Designing a nanobody against a bacterial pyridoxamine 5'-phosphate oxidase family protein

The target is a bacterial pyridoxamine 5'-phosphate oxidase family protein: MDTLKEFQKMMAEQTDLALATVGADGIPNVRVVNYYFNPENNVIYFATFKNNDKVKEIKQNQNVAFTTIPKKENEHIKAKGIAIKSKKSIFDLADCFCEKIPDYRETIEYGGKSLIVYEIHFKTATVVLDLSNIKTLKL

The starting nanobody, numbered sequentially rather than by an antibody scheme: QLQLVESGGGLVQAGGSLRLSCTASGSVIVWGWFRQGPGKEREFVAYIYLDGGSKYYADSVKGRFTISRDNAKNTLYLQMNSLKSEDTAVYYCAASETPRFVIQVWGKGTRVTVSS

This is the structural model for those sequences.
């Protein structure tokens, strides 16, 4: 079992992450978002409604941090990186999101024109399997 | 199971105002309004997060509609001003019981008709 294999497994199985952003005042904000992870390019995608606070904050400061939320026990991924607006729409990614999060289809169907997609890019990740197994992965 | 009940729909003349309410039977993290006009797909109108300060509007209603919530009454409101004929629709309350950005529950809807 190597760190990359555990990273890919966790990113595929987990559906939520807590995303930290920093506003113009330098004070962090955090919220939970659903995500899709593309293992081919190691990019996290999430959709959010236009003109919300996280969108405004990312426009001012692209630096973000996240932790995934464990599906079981303490397994999670932590990283710092940048968030950028994706050229892909939620409709381009609909099948990917809905395969992972089946209930997301109604959100896309009824809210998709008001959603924008962000990409999270990160170069390193902390892979937490348990208290005795914490490794850094360079991507 | 979370239930949502809308009220306040009706007939109103263009330029008029109307206030919709949606009462929830349980906890709501993300809460909003959608609408479906005659022969149209259901579309986003407004959404409000738990803290009451994070509010988001469709471009077609921005500046005319105001979303708010009263957590003590477990009630969501939509104040609709400067109504236009294109605002004619069945208005639906929608909610998520979790911090996920996923709509899980719909109300039955309340009809708004804007006459010229």
């Amino acid at each position: 079992m190597d760190t990359l294999k555990e990273f890919q497994k966790m990113m595929a199985e987990q559906t939520d992450l807590a995303l930290a952003t920093v506003g113009a005042d330098g004070i962090p904000n955090v919220r939970v978002v659903n995500y899709y992870f593309n293992p081919e390019n190691n990019v996290i995608y999430f959709a959010t409604f236009k003109n919300n606070d996280k969108v405004k904050e990312i426009k001012q400061n692209q630096n973000v941090a996240f932790t995934t939320i464990p599906k079981k026990e303490n397994e999670h991924i932590k990283a710092k990186g940048i968030a950028i607006k994706s050229k892909k729409s939620i409709f381009d990614l609909a099948d990917c999101f809905c395969e992972k999060i089946p209930d997301y289809r109604e959100t896309i169907e009824y809210g998709g024109k008001s959603l924008i997609v962000y990409e999270i890019h990160f170069k390193t990740a902390t892979v937490v399997l348990d208290l005795s197994n914490i490794k850094t992965l360079k991507l | 199971q979370l239930q949502l009940v809308e009220s306040g729909g009706g007939l109103v003349q263009a330029g008029g105002s109307l206030r919709l309410s949606c009462t929830a039977s349980g906890s709501v993290i993300v809460w909003g309004w959608f609408r479906q006009g005659p022969g149209k797909e259901r579309e986003f109108v407004a959404y409000i997060y738990l803290d009451g300060g994070s509010k988001y509007y469709a471009d077609s209603v921005k500046g005319r509609f105001t979303i708010s919530r009263d957590n003590a009454k477990n009630t969501l409101y939509l104040q609709m001003n400067s109504l236009k004929s294109e605002d004619t629709a069945v208005y639906y309350c929608a909610a998520s019981e979790t911090p996920r950005f996923v709509i899980q529950v719909w109300g039955k809807g309340t009809r708004v008709t804007v006459s010229s």

All structures and outcomes here are computed predictions, and none has been tested experimentally.

1. The binder gets leucine in place of Tyr56, beside CDR2, and tyrosine and histidine in place of Arg100 and Val102, in CDR3. The parent, our starting design, has no reliable placement on the target, so the old residues have no assignable contacts. Following these changes, predicted binding is reduced. The variant's placement is also uncertain, and the parent stays.

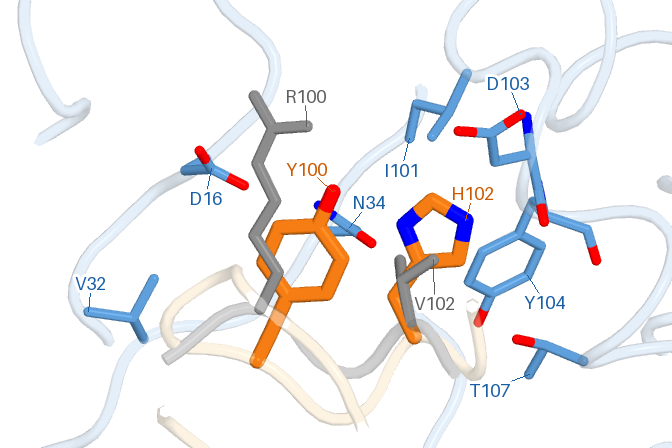
Histidine for binder Val102 and tyrosine for Arg100, with old side chains gray, new ones orange and target residues, including Asn34, Asp103 and Tyr104, blue. Each close-up shows one of several predicted models, with close polar atoms joined by dashes; the discussion ignores those that don't recur across predictions.

2. Aspartate, histidine and serine go in place of binder Arg100, Phe101 and Ile103, whose partners are unknown. Swap these in and the nanobody ends up a weaker binder in the prediction. CDR3 gives up hydrophobic surface, which may matter, but without a dependable complex that is conjecture.

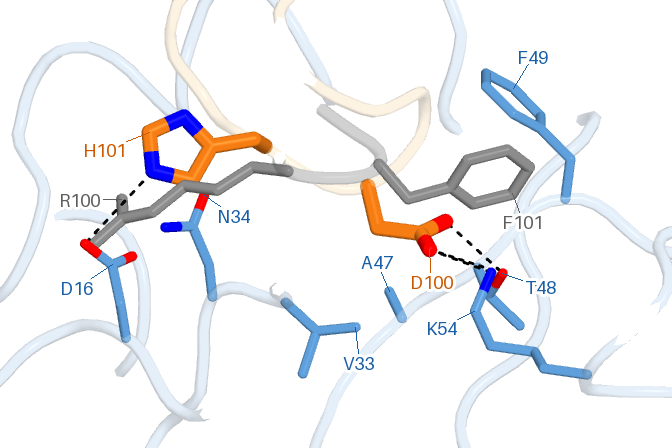
Aspartate for binder Arg100 and histidine for Phe101 near target Asn34, Phe49 and Lys54, with the parent laid onto the new pose.

3. Around CDR2, the binder takes aspartate in place of Tyr47 and arginine in place of Ser54, neither with defined contacts. Predicted binding after these changes is worse than the parent's. The new charges find no partners we can trust, so the structure offers no explanation.

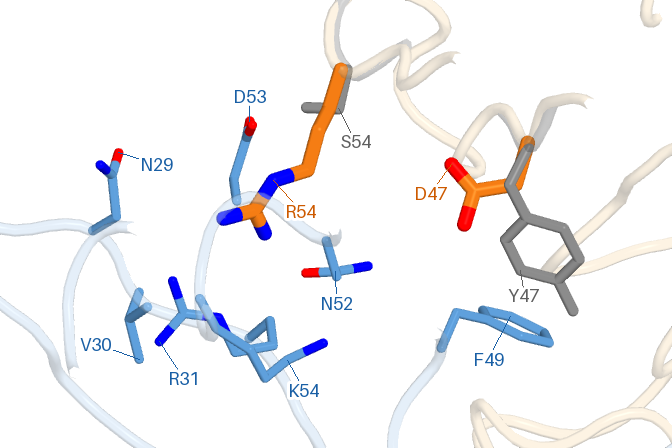
Arginine for binder Ser54 and aspartate for Tyr47 near target Arg31, Phe49 and Asp53, with the parent laid onto the new pose.

4. This trial puts histidine in place of binder Tyr56, valine in place of Pro99 and serine in place of Ile103, all without established partners. Against the parent, the predicted binding advantage goes to the parent. The docking remains unresolved, and we cannot separate the three effects.

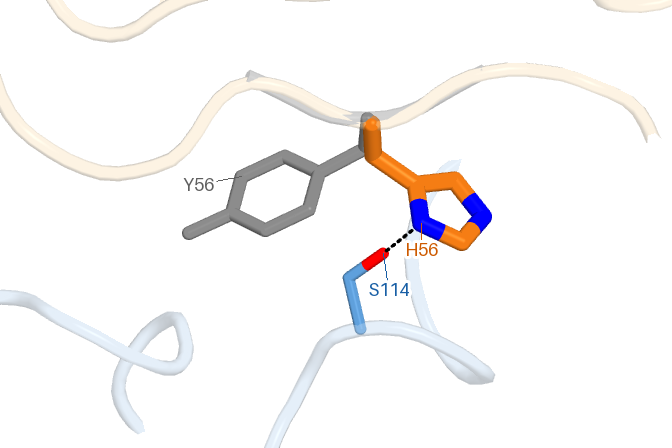
Histidine for binder Tyr56 near target Ser114, with the parent superimposed on the new pose.

5. Phenylalanine goes in place of binder Tyr56 and leucine in place of Ile103, again with no old contacts to go on. Following these changes, computed binding is reduced. Only a hydroxyl is removed and a branch point moved, and the uncertain complex does not show why that costs anything.

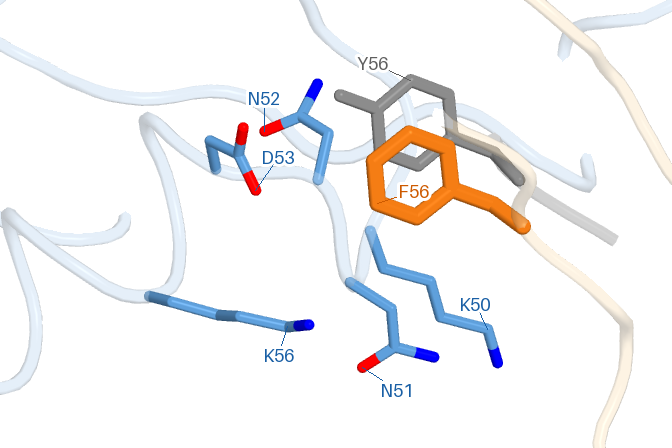
Phenylalanine for binder Tyr56, with target Lys50, Asn51 and Asn52.

6. Leucines go in place of binder Tyr47 and Pro99, whose contacts are undetermined. Swap them in and the nanobody is expected to bind much like the parent. It still finds no convincing seat on the target, and neither change is kept.

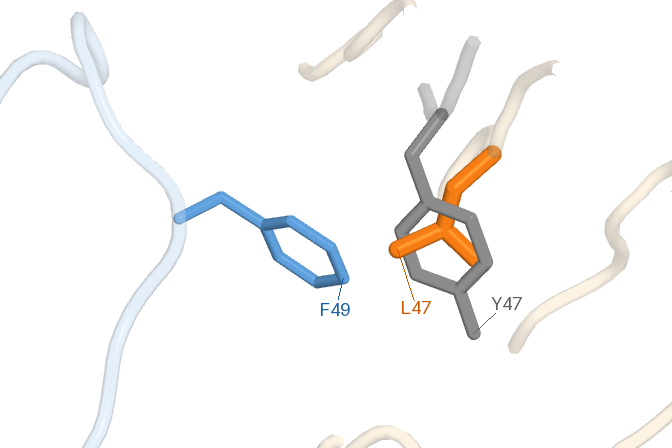
Leucine for binder Tyr47, with target Phe49.

7. The binder takes arginine in place of Tyr47 and glutamine in place of Tyr56, two rings with no assigned partners. Modelled binding after these changes is worse than the parent's. Flexible polar side chains may offer poorer packing than rings, though the geometry is too uncertain to tell.

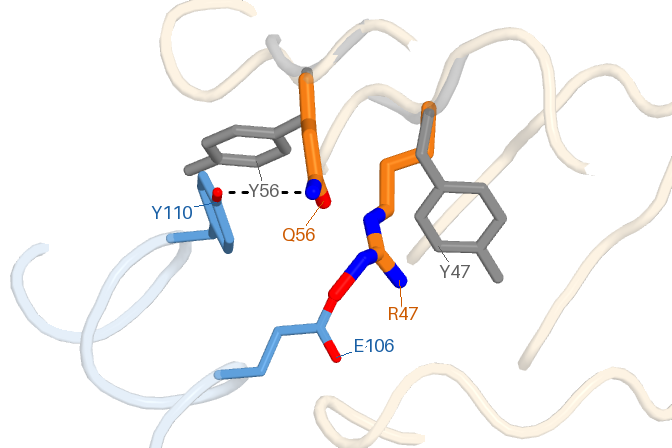
Glutamine for binder Tyr56 and arginine for Tyr47 near target Glu106 and Tyr110, with the parent laid onto the new pose.

8. Isoleucine, alanine and phenylalanine go in place of binder Phe101, Val102 and Ile103, redistributing bulk along a stretch with unknown contacts. In predicted binding, variant against parent is a tie. No trustworthy orientation emerges, and the parent stays.

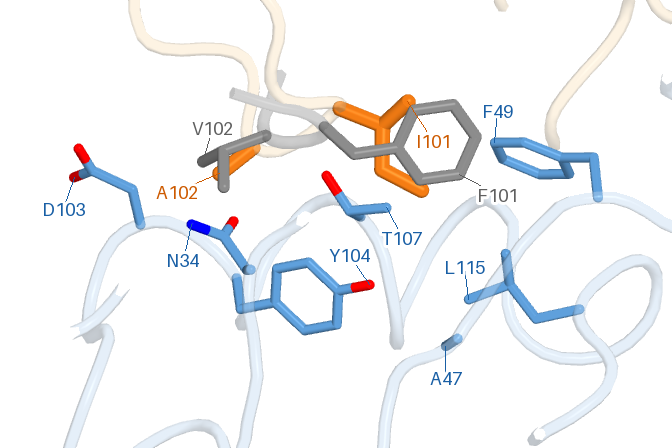
Isoleucine for binder Phe101 and alanine for Val102, with target Phe49, Tyr104 and Thr107.

9. The binder gets arginine in place of Ser54, glutamine in place of Tyr56 and leucine in place of Pro99, none with a known partner. Following these changes, predicted binding is reduced. There are no reliable contacts to explain it, and the starting design remains the parent.

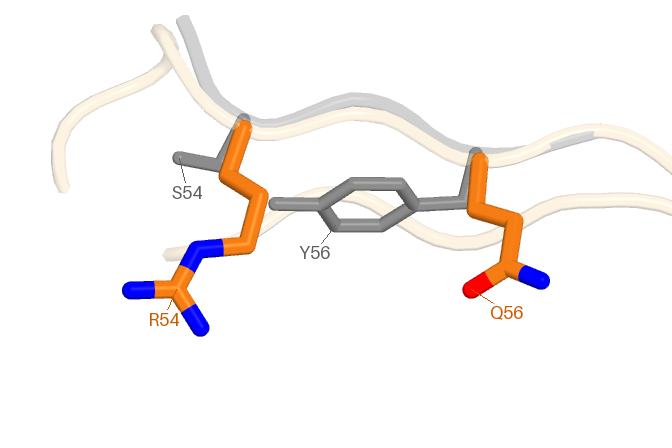
Glutamine for binder Tyr56 and arginine for Ser54, with the parent laid onto the new pose and no target residue near enough to draw.

10. In CDR3, tyrosine goes in place of Pro99 and serine in place of Arg100, neither with assignable contacts. Swap these in and the nanobody ends up a stronger predicted binder, becoming the new parent. We now have an interface to read. Binder Tyr99 rests against Val32 on a target strand, while binder Ser100 nestles against target Asn34 and hydrogen bonds to its side chain and backbone. Removing the proline may free the loop, and a small residue may fit beside the strand better than arginine, but the credit belongs to the pair.

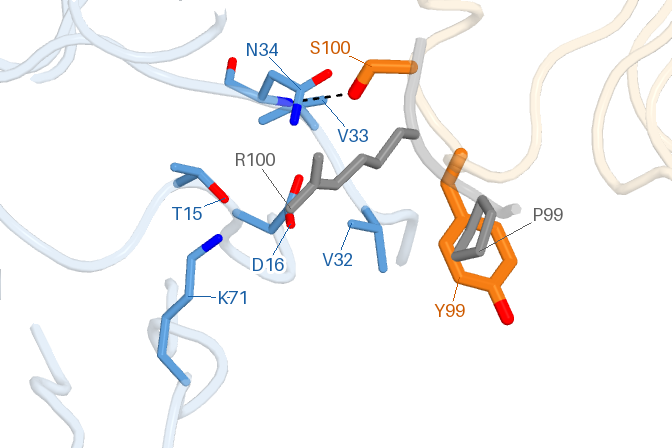
Serine for binder Arg100 and tyrosine for Pro99, with target Val32, Val33 and Asn34.

11. Phenylalanine goes in place of binder Tyr56, which lies against the target loop at Phe49, Lys50 and Asn51. Tryptophan goes in place of binder Phe101, which touches target Phe49 and hydrogen bonds through its backbone to target Thr107. Predicted binding after these changes is worse than the parent's, so both are dropped. Binder Phe56 shifts to target Asn52 and Asp53, Trp101 keeps the ring contact but loses the hydrogen bond, and binder Gln104 leaves target Asp103. The larger indole may displace CDR3, and the missing hydroxyl may let ring 56 slide.

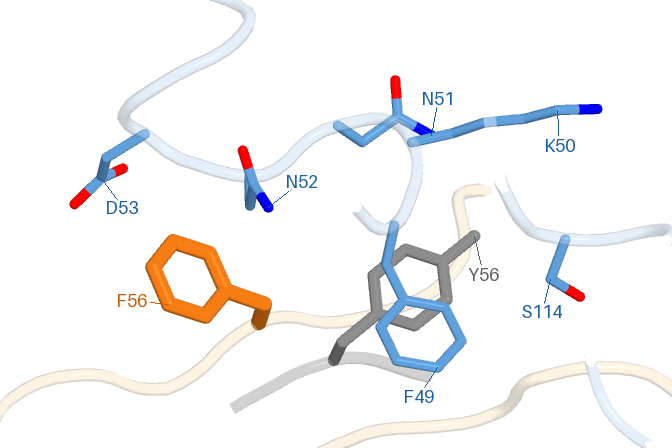
Phenylalanine for binder Tyr56, with the target loop from Phe49 to Asp53.

12. The binder takes glutamate in place of Ser54, arginine in place of Glu97 and alanine in place of Val102. Of the old residues, only the valine touches the target consistently, at Ile101, Asp103 and Tyr104. Against the parent, the predicted binding advantage goes to the variant, and all three changes carry forward. Binder Glu54 hydrogen bonds to target Asn52 and forms a salt bridge with target Lys54, while Arg97 has no lasting partner. Binder Ala102 still touches target Asp103 and Tyr104, binder Ser100 reaches that same tyrosine, and binder Ile103 gains a main-chain hydrogen bond with target Asp103. Charge pairing, a closer approach of CDR3 to the helix, or both could be responsible.

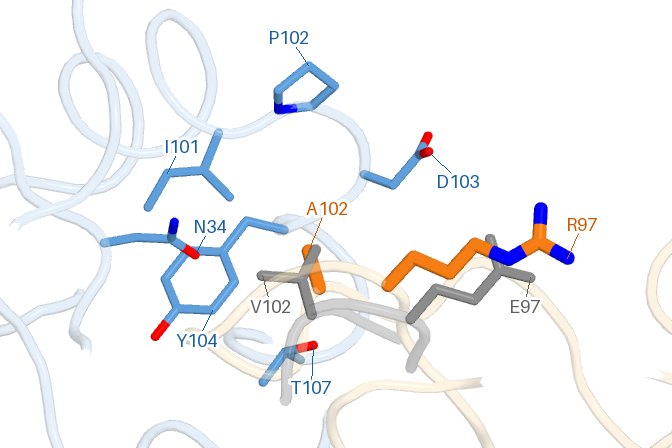
Alanine for binder Val102 and arginine for Glu97, with target Ile101, Asp103 and Tyr104.

13. Glycine goes in place of binder Ser100, which hydrogen bonds to target Asn34 and also touches target Ile101 and Tyr104. Phenylalanine goes in place of binder Ile103, which rests on target Thr107 and makes backbone hydrogen bonds to it and to target Asp103. Following these changes, predicted binding is enhanced, and this becomes the parent. Gly100 only grazes target Asn34, but the backbone of binder Phe101 now bonds to it. Binder Phe103 keeps the contacts with target Thr107, though not the bond to Asp103. In the framework, Glu41 gains a salt bridge with target Lys113, while Phe44 loses its main-chain bond with target Tyr110. Glycine may let the loop settle so that the backbone takes over serine's job, although the new ring could matter as much.

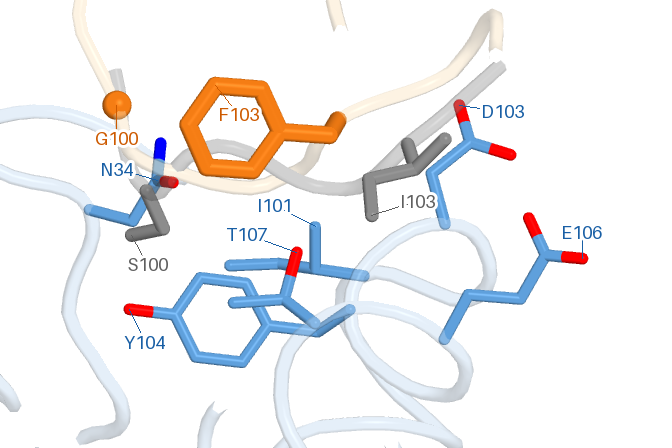
Phenylalanine for binder Ile103 and glycine for Ser100, with target Asn34, Tyr104 and Thr107.

14. The binder gets threonine in place of Lys55, isoleucine in place of Phe101 and glycine in place of Gln104. The lysine has no regular partner, the phenylalanine lies against target Thr48 and Phe49, and the glutamine touches target Asp103. Swap these in and the nanobody is expected to bind about like the parent, which stays. Binder Ile101 preserves the backbone bonds to target Asn34 and Thr107 and fits against target Phe49, Tyr104 and Thr107. Binder Arg97 gains a salt bridge with target Asp103 and binder Thr98 a hydrogen bond to target Asn34, but binder Phe103 loses its packing against Thr107. Gains and losses may cancel, and an aliphatic residue at binder position 101 seems tolerable in this company.

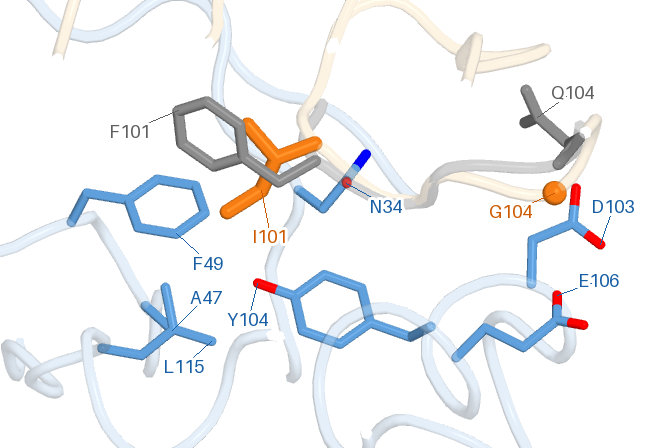
Isoleucine for binder Phe101 and glycine for Gln104, with target Phe49, Asp103 and Tyr104.

15. Phenylalanine, lysine and arginine go in place of binder Tyr56, Phe101 and Gln104. The tyrosine lies along target residues 49 to 52 and hydrogen bonds to the Lys50 backbone; the other two touch target Thr48 and Phe49, and Asp103, respectively. Predicted binding after these changes is far worse than the parent's, and none is kept. Binder Phe56 loses the hydrogen bond. Binder Lys101 still reaches target Phe49, but loses the backbone bonds to Asn34 and Thr107 and brings its positive charge near target Lys54. That repulsion and the lost bonds probably outweigh a new salt bridge from binder Arg104 to target Asp103.

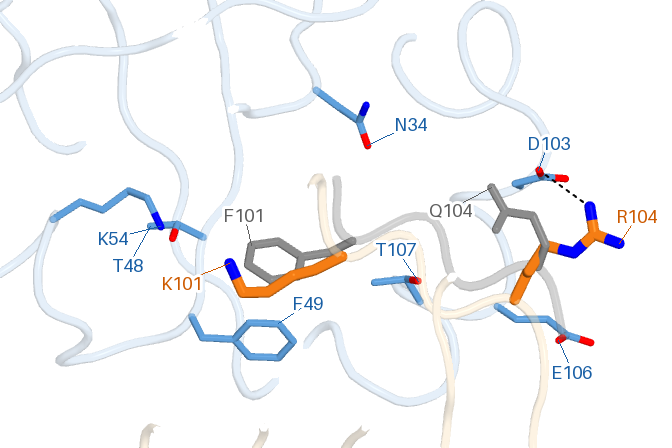
Lysine for binder Phe101 and arginine for Gln104, with target Phe49, Lys54 and Asp103.

16. The binder takes tryptophan in place of Leu50, threonine in place of Lys55 and glycine in place of Gln104. Only the glutamine has a persistent contact, with target Asp103. Against the parent, the computed binding advantage goes to the variant, and all three changes are kept. Neither Trp50 nor Thr55 engages the target consistently, and Gly104 just brushes target Asp103, Glu106 and Thr107. Elsewhere, binder Phe34 trades target Tyr110 for Phe49, the binder Phe44 backbone bonds to target Ser114, binder Thr98 bonds to target Asn34, and binder Glu41 loses its salt bridge. The effect looks indirect, perhaps a reseating of the nanobody. Trial 14 shared two of these changes but also altered position 101, so it does not isolate the tryptophan.

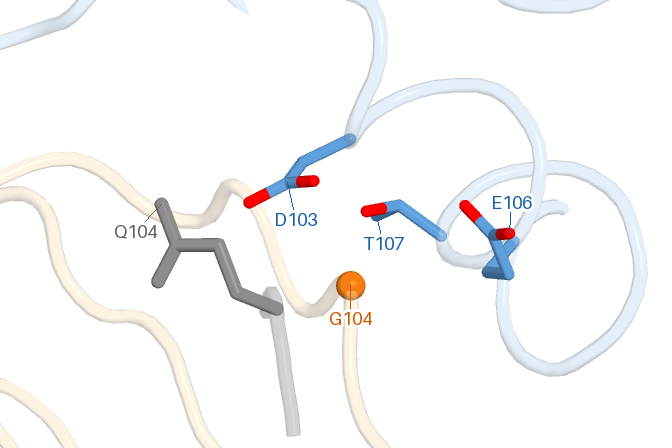
Glycine for binder Gln104, with target Asp103, Glu106 and Thr107.

The best design comes from trial 16 and also carries the changes of trials 10, 12 and 13. It has a confidently modelled interface and is predicted to bind far better than the start.

Its sequence: QLQLVESGGGLVQAGGSLRLSCTASGSVIVWGWFRQGPGKEREFVAYIYWDGGETYYADSVKGRFTISRDNAKNTLYLQMNSLKSEDTAVYYCAASRTYGFAFGVWGKGTRVTVSS

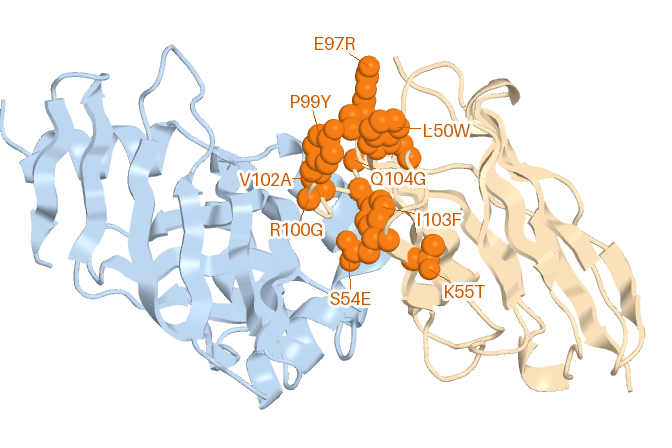
The whole final complex, with the target pale blue, the binder pale orange and side chains that differ from the start as orange spheres.

The predictions favor a binder that surrounds target Phe49 with aromatic rings, here binder Phe34, Phe44, Tyr47, Phe101 and Phe103. The framework extends this surface, with Arg42 and Trp106 against target Tyr110. Along the polar target loop from Lys50 to Asn52, they favor tyrosines, which can both pack and hydrogen bond: binder Tyr47 bonds to target Asn52, and binder Tyr56 to the backbone of target Lys50 and Asn51. Glutamate at binder position 54 arrived in a favorable combination, though its salt bridge is not among the final contacts.

In CDR3, the predictions favor hydrophobic rings alternating with small residues. Binder Tyr99 covers target Val32, Phe101 covers target Thr48 and Phe49, and Phe103 both packs and makes backbone bonds with target Thr107. Binder Gly100, Ala102 and Gly104 probably let the loop lie close, while binder Thr98 supplies a hydrogen bond to target Asn34.

The predictions disfavor combinations that replace binder Tyr56, even with phenylalanine, or that put extra bulk or a positive charge at binder position 101, near target Lys54. Binder Lys62 also remains near the like-charged target Lys56, a possible liability left untested. Since every trial changed several residues, these preferences are inferences from combinations.